# Fitting a minibinder to a MerR family transcriptional regulator

This site on a MerR family transcriptional regulator posed a problem of mixed chemistry. Its helices presented aromatic and aliphatic side chains, interspersed with charged and polar groups. A binder had to cover the oily surface without crowding it, and without stripping water from polar groups that it could not partner.

Target sequence: MEYQYSLKEIMKITGVTKRTLHYYDEIALLKVKKNGSNHRIYSQKDLVKLQKIILLKSMDMSIKDISKVINKSDSELKMVLKKQKEILNRKIESLENTKSAVEQYIKDVPITEINELNNIAFKEYQEEAKIKYGHTDIYKEFVISNGENLFKEEKMKEFEEIFQKFNKLSLNKIDVEDAYEVVYEWKEFMNQIGLMDNQLLCLIADTYQSDERFNNYFKKYENPYITEYISQSINYHLS

Starting minibinder, 69 residues: SLLEEIEYLVIVAKYLAGADMEFFRFFTATMRAYLDYMIRQNPEELDEDAREAAEELRDFLEEHEAQFN

Folding the sequences together gives this model.
Amino acid sequence: MEYQYSLKEIMKITGVTKRTLHYYDEIALLKVKKNGSNHRIYSQKDLVKLQKIILLKSMDMSIKDISKVINKSDSELKMVLKKQKEILNRKIESLENTKSAVEQYIKDVPITEINELNNIAFKEYQEEAKIKYGHTDIYKEFVISNGENLFKEEKMKEFEEIFQKFNKLSLNKIDVEDAYEVVYEWKEFMNQIGLMDNQLLCLIADTYQSDERFNNYFKKYENPYITEYISQSINYHLS
Amino acid sequence: SLLEEIEYLVIVAKYLAGADMEFFRFFTATMRAYLDYMIRQNPEELDEDAREAAEELRDFLEEHEAQFN
């Protein structure tokens, strides 16, 4: 006969309040038996289940989501926990960056020179997307297409090098029909973010000439013809 | 589906904004044009969920545009 825990013993072991244990029983998240005196009693299995609920709750899972996973096999629960652990690791990194930024400010580093502040906002947006969509089929497609790595510093540098190649071709007055390789590199990058329709890609290339934000971006190449060359090259090969 | 295409674009937008804000500004017009194109090509798929996702994306793009204009 296995040992049975009283309510007080469970509260002492787990730190969970009486009100919380009653609530979990009422909503059938952790339903427990009562003894002959109508007092709640907890088995070893009840304690294990409660400790799993506490773990999942500490990871900011809602009661609704906990209910969906709490009765799954240990291997299925471990898969869920691996995903939640990844989210937790990213929160730890964000908090460490915040701590470092605070330490630098305290040491009188000018706030505009504290690089960690820039990184905090960047990771926050990526974390929002992973939290909202991380278990969906569309997020899996994003990962398979290498989308998580698409905007890492190295990949962004590769994309900017495409525009440097277009600039070289433009300055050397290379015919647009000979720009196929660079146009294809540009198309491959756009395909990775889901932009595959050639008519759309041509429309995007045309905006490089017409939208002030693109015109201002391309001023750094000091070539007044670069946006026209890019648009003509892309339209020639993709239209 | 249109909803899934819009949600994919929301994921891309947030990852780009998280990676490099200068590059995000570069792609905001591109993403807006893409969203408008997708809706124009699939008007019959624009249900309430797709409309809400499109509005969320437009708000996100506009919020960060204004910071740099």

All structures and binding effects described here were predicted by a model, not measured in a laboratory.

## 1. I11Y

The mutation I11Y was computed to be unfavorable relative to the starting design. Ile11, in the binder's first helix, had rested against the target's Tyr133, Tyr139 and Phe142. The variant could not be placed reliably on the target, so its contacts offered no explanation, although tyrosine may have been too bulky. The starting design was retained.

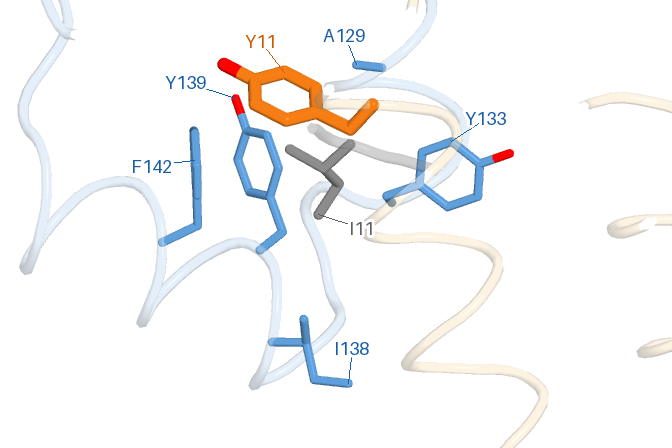
I11Y, with the old side chain in gray, the new one in orange, and target residues including Tyr133, Tyr139 and Phe142 in blue. Throughout, dashed lines are the polar contacts of just the one model drawn; only those that persist from model to model count as bonds in the text.

## 2. A33I

A33I scored far above the starting design. In the binder's second helix, Ala33 had only grazed the target's Leu200, whereas isoleucine reached its Leu203 and Thr207. The larger, branched side chain probably covered surface that a methyl group had left open. Elsewhere, binder Glu22 gained contact with target Tyr217 and a salt bridge to target Lys220. This variant became the best design so far.

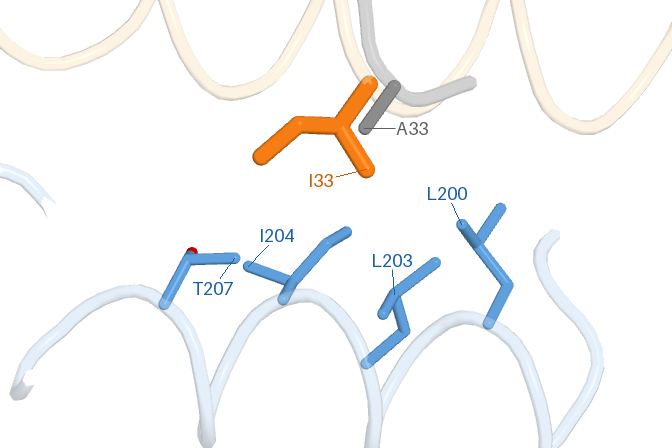
A33I beside target Leu200, Leu203, Ile204 and Thr207.

## 3. I11Y

Made this time on the design carrying A33I, I11Y was predicted to be severely damaging. Tyrosine still met the target's Tyr133, Tyr139 and Phe142, but exchanged its Ile138 for Ala129. Neighboring contacts shifted too: binder Val12 lost target Ile193, and binder Lys14 came near the like charge of target Lys132. Making room for the ring apparently disturbed the seating of the first helix, and Ile11 stayed.

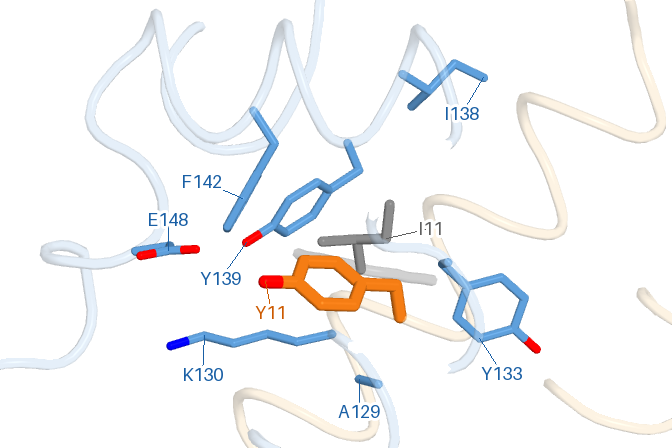
I11Y among target Ala129, Tyr133, Ile138, Tyr139 and Phe142.

## 4. I11R

The I11R variant scored far below the best design so far. Arginine kept contact with the target's Tyr133 but lost its Ile138, Tyr139 and Phe142. Burying a charged group is costly, so arginine was probably a poor substitute for a compact hydrocarbon in this pocket. The mutation was discarded.

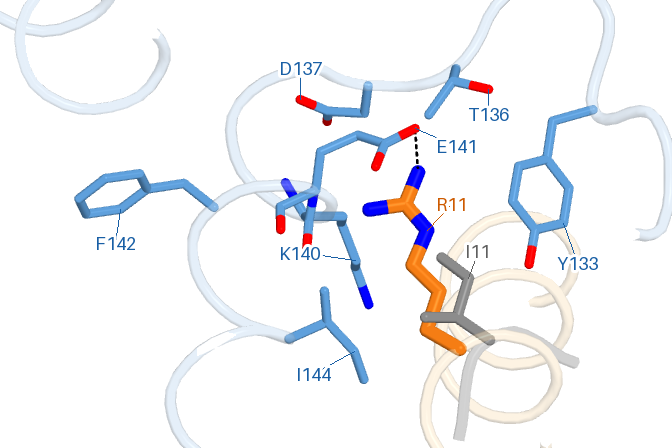
I11R with target Tyr133, Asp137, Glu141 and Phe142.

## 5. E22Y

E22Y was computed to be unfavorable. Near the start of the binder's second helix, Glu22 had lain against target Tyr217 while pairing with target Lys220. Tyrosine preserved the first contact but, being neutral, could not form the salt bridge. The ring seemingly did not repay the lost charge pairing, and Glu22 was kept.

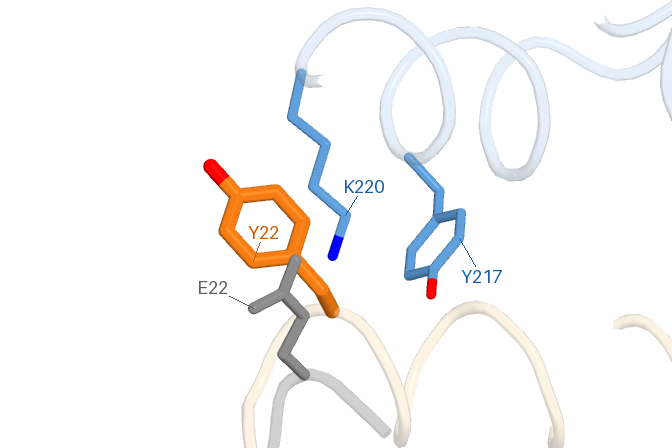
E22Y next to target Tyr217 and Lys220.

## 6. F27N

With F27N, the design scored far below the best design so far. Phe27, in the binder's second helix, had nestled against the target's Phe159, Phe189 and Ile193. Asparagine made only a glancing contact with target Phe159, and binder Glu22 and Ile33 also lost contacts. A short polar amide probably left this hydrophobic patch unfilled and loosened the surrounding helix. Phe27 remained.

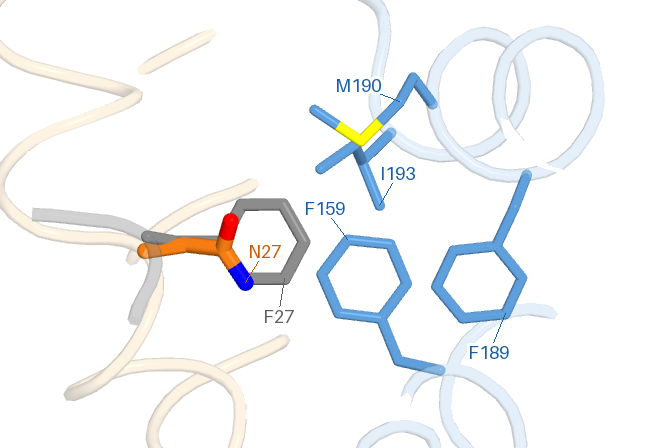
F27N facing target Phe159, Phe189, Met190 and Ile193.

## 7. Y15L

Y15L was predicted to be highly damaging. From the binder's first helix, Tyr15 had touched the target's Gln126, Phe142 and Glu148 and formed a hydrogen bond with its Tyr139. Leucine retained the first two contacts but lost the third and the hydrogen bond. Both the ring's reach and its hydroxyl may have mattered, as this variant removed them together. It was not carried forward.

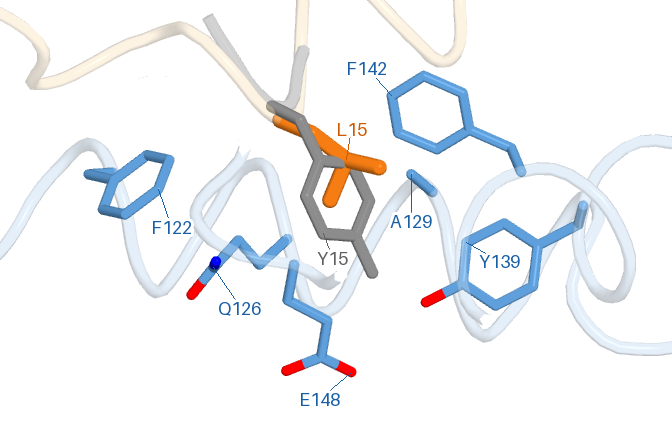
Y15L with target Gln126, Tyr139, Phe142 and Glu148.

## 8. D20M

The mutation D20M was computed to be strongly unfavorable. Asp20 sat in the loop between the binder's first two helices and only brushed target Met156, while methionine found no consistent partner. These local contacts did not explain so large an effect. Aspartate often stabilizes turns and helix starts, so a role in the binder's own shape was possible. Asp20 was retained.

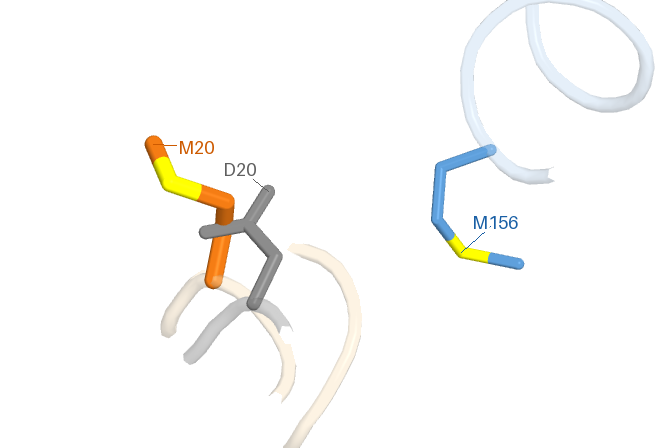
D20M near target Met156.

## 9. T30Y

T30Y scored far below the best design so far. Thr30, in the binder's second helix, had touched target Ile204, and tyrosine added the target's Met190, Leu195 and Phe214. However, binder Val12 lost target Ile193, and binder Phe27 lost target Phe189. The large ring may have acted as a wedge, gaining contacts at its neighbors' expense. Threonine stayed.

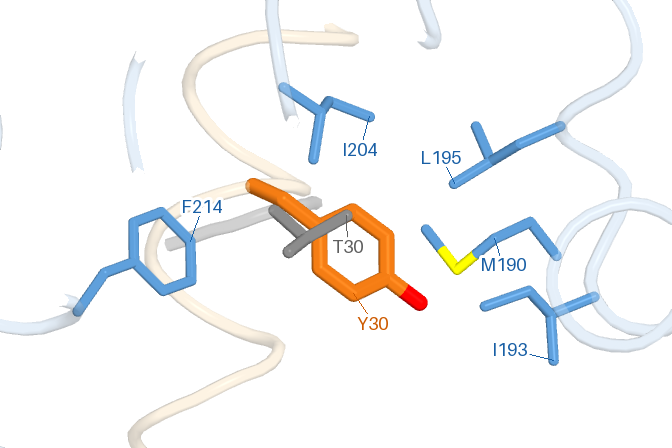
T30Y among target Met190, Leu195, Ile204 and Phe214.

## 10. E7V

E7V was predicted to be tolerated, with essentially no change. Both glutamate and valine at this position in the binder's first helix leaned on target Tyr133, suggesting that the contact did not depend on charge. The best design so far kept Glu7.

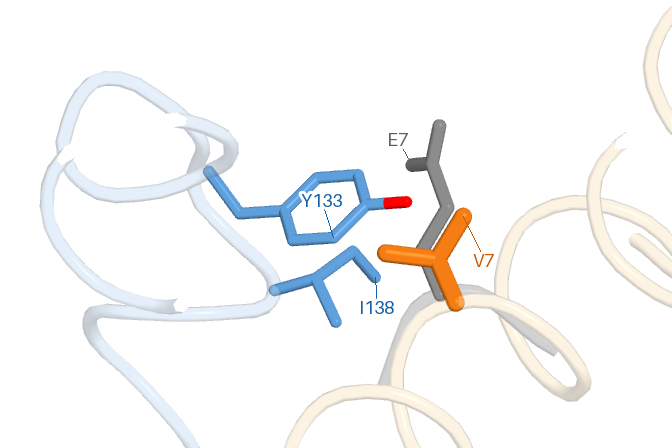
E7V beside target Tyr133 and Ile138.

## 11. F23G

For F23G, the effect was computed to be unfavorable. Phe23, early in the binder's second helix, had covered the target's Met156 and Phe159, but glycine made no lasting contact. The lost packing was a likely cause, and glycine's flexibility may also have weakened the helix. The mutation was dropped.

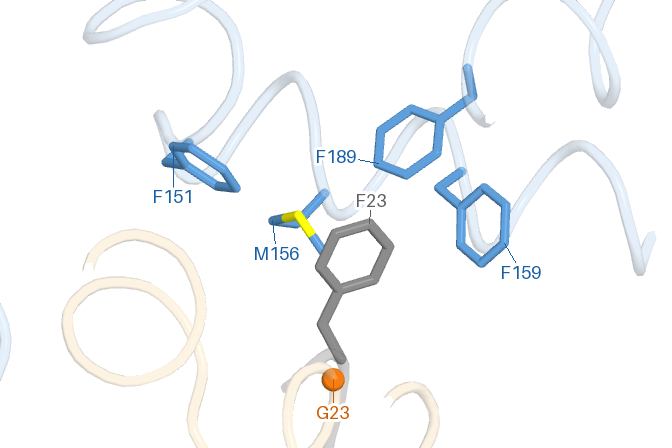
F23G with target Phe151, Met156, Phe159 and Phe189.

## 12. F23H

F23H was predicted to be advantageous. Histidine kept the contact with target Met156, gave up target Phe159, and both touched and hydrogen-bonded to target Glu160. A ring that could also donate a hydrogen bond plausibly suited this boundary between oily and acidic surface.

Binder Tyr8 lost a hydrogen bond to target Asn146, as it had in several lower-scoring variants, so that loss alone was a poor guide to outcome. F23H joined A33I in the best design so far.

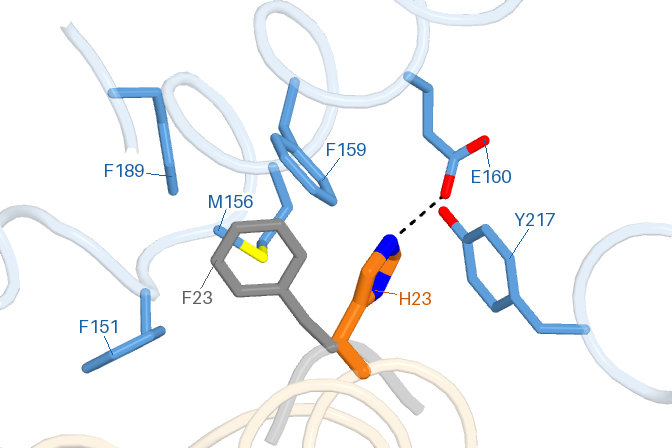
F23H alongside target Met156, Phe159 and Glu160.

## 13. D49Q

The D49Q variant scored about level with the best design so far. Neither aspartate nor glutamine at this position in the binder's third helix engaged the target consistently, which probably explained why removing the charge mattered little. Asp49 was kept.

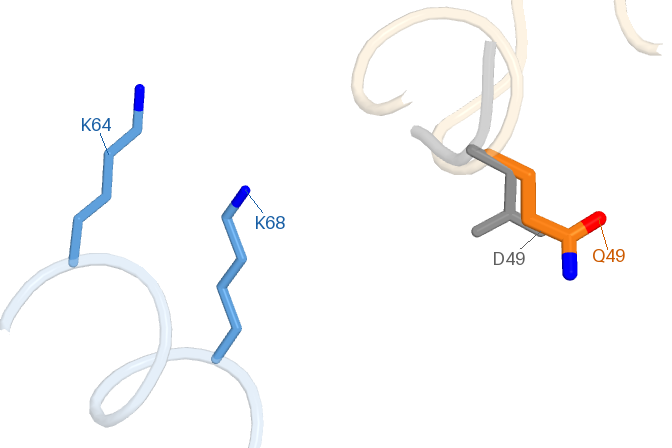
D49Q shown with target Lys64 and Lys68.

## 14. Y34F

Y34F was predicted to be tolerated, without clear gain or loss. Tyr34, in the binder's second helix, had lain against the target's Gly194, Leu195 and Leu200 and hydrogen-bonded to the backbone of that glycine. Phenylalanine preserved this packing without the bond. The hydroxyl thus appeared to contribute little, perhaps because its bond merely replaced one to water. The mutation was not adopted.

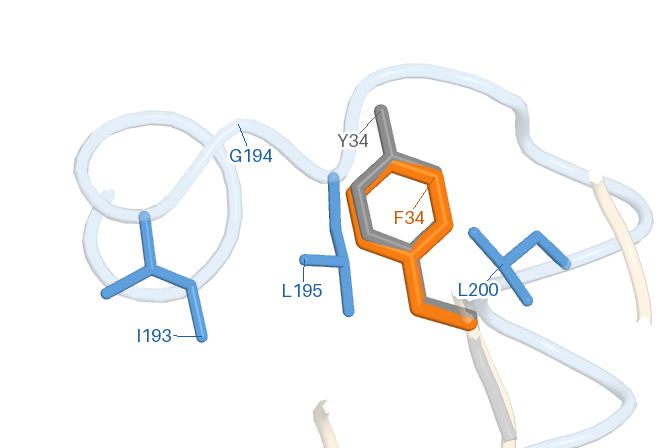
Y34F beside target Ile193, Gly194, Leu195 and Leu200.

## 15. Y34A

Y34A scored above the best design so far. Alanine lost target Gly194 but still touched the target's Leu195 and Leu200, and binder Tyr37, one helical turn away, gained contact with target Leu203. Since removing only the hydroxyl had changed little, the benefit probably came from removing the ring, which may have let the helix settle more comfortably. The mutation was kept.

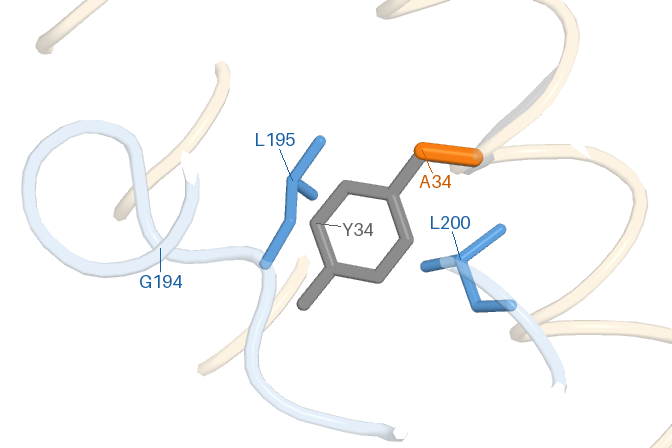
Y34A with target Gly194, Leu195 and Leu200.

## The final design

The best design overall carried F23H + A33I + Y34A. It scored far above the start, and its interface was predicted with confidence.

Final sequence: SLLEEIEYLVIVAKYLAGADMEHFRFFTATMRIALDYMIRQNPEELDEDAREAAEELRDFLEEHEAQFN

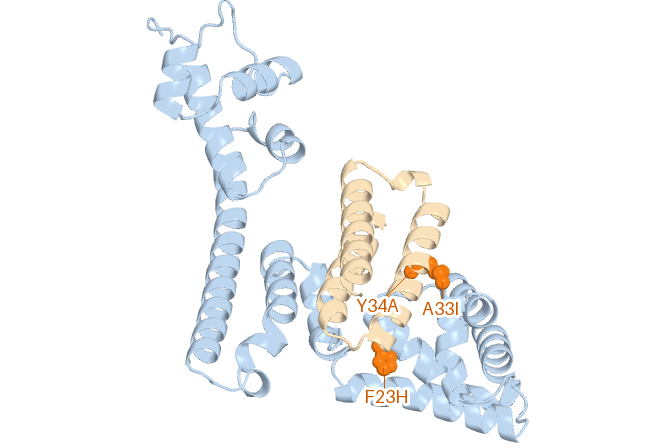
The final complex, with the target in pale blue, the binder in pale orange, and the side chains changed by F23H + A33I + Y34A as orange spheres.

## What this target wants from a binder

The predictions favored a hydrophobic core with carefully sized side chains. On the binder's first helix, they preferred compact Ile11 among the target's Tyr133, Tyr139 and Phe142, and Tyr15 with its ring and hydroxyl. On the second, they favored aromatic Phe27 against target Phe159 and Phe189, branched Ile33 against target Leu203 and Thr207, and small residues at binder positions 30 and 34. Binder Phe26 and Tyr37 also made broad modelled contacts, but neither was varied.

Polar side chains were favored where they had partners, as with binder His23 and target Glu160, or binder Glu22 and target Lys220. Binder Asp20 was preferred to methionine despite its minimal contact.

The predictions argued against bulk or positive charge at binder position 11, a large ring at 30, a short polar group at 27, and loss of the ring at 15 or 23. Added size was favored where it seemed to fill open space, and disfavored where it seemed to displace neighboring contacts.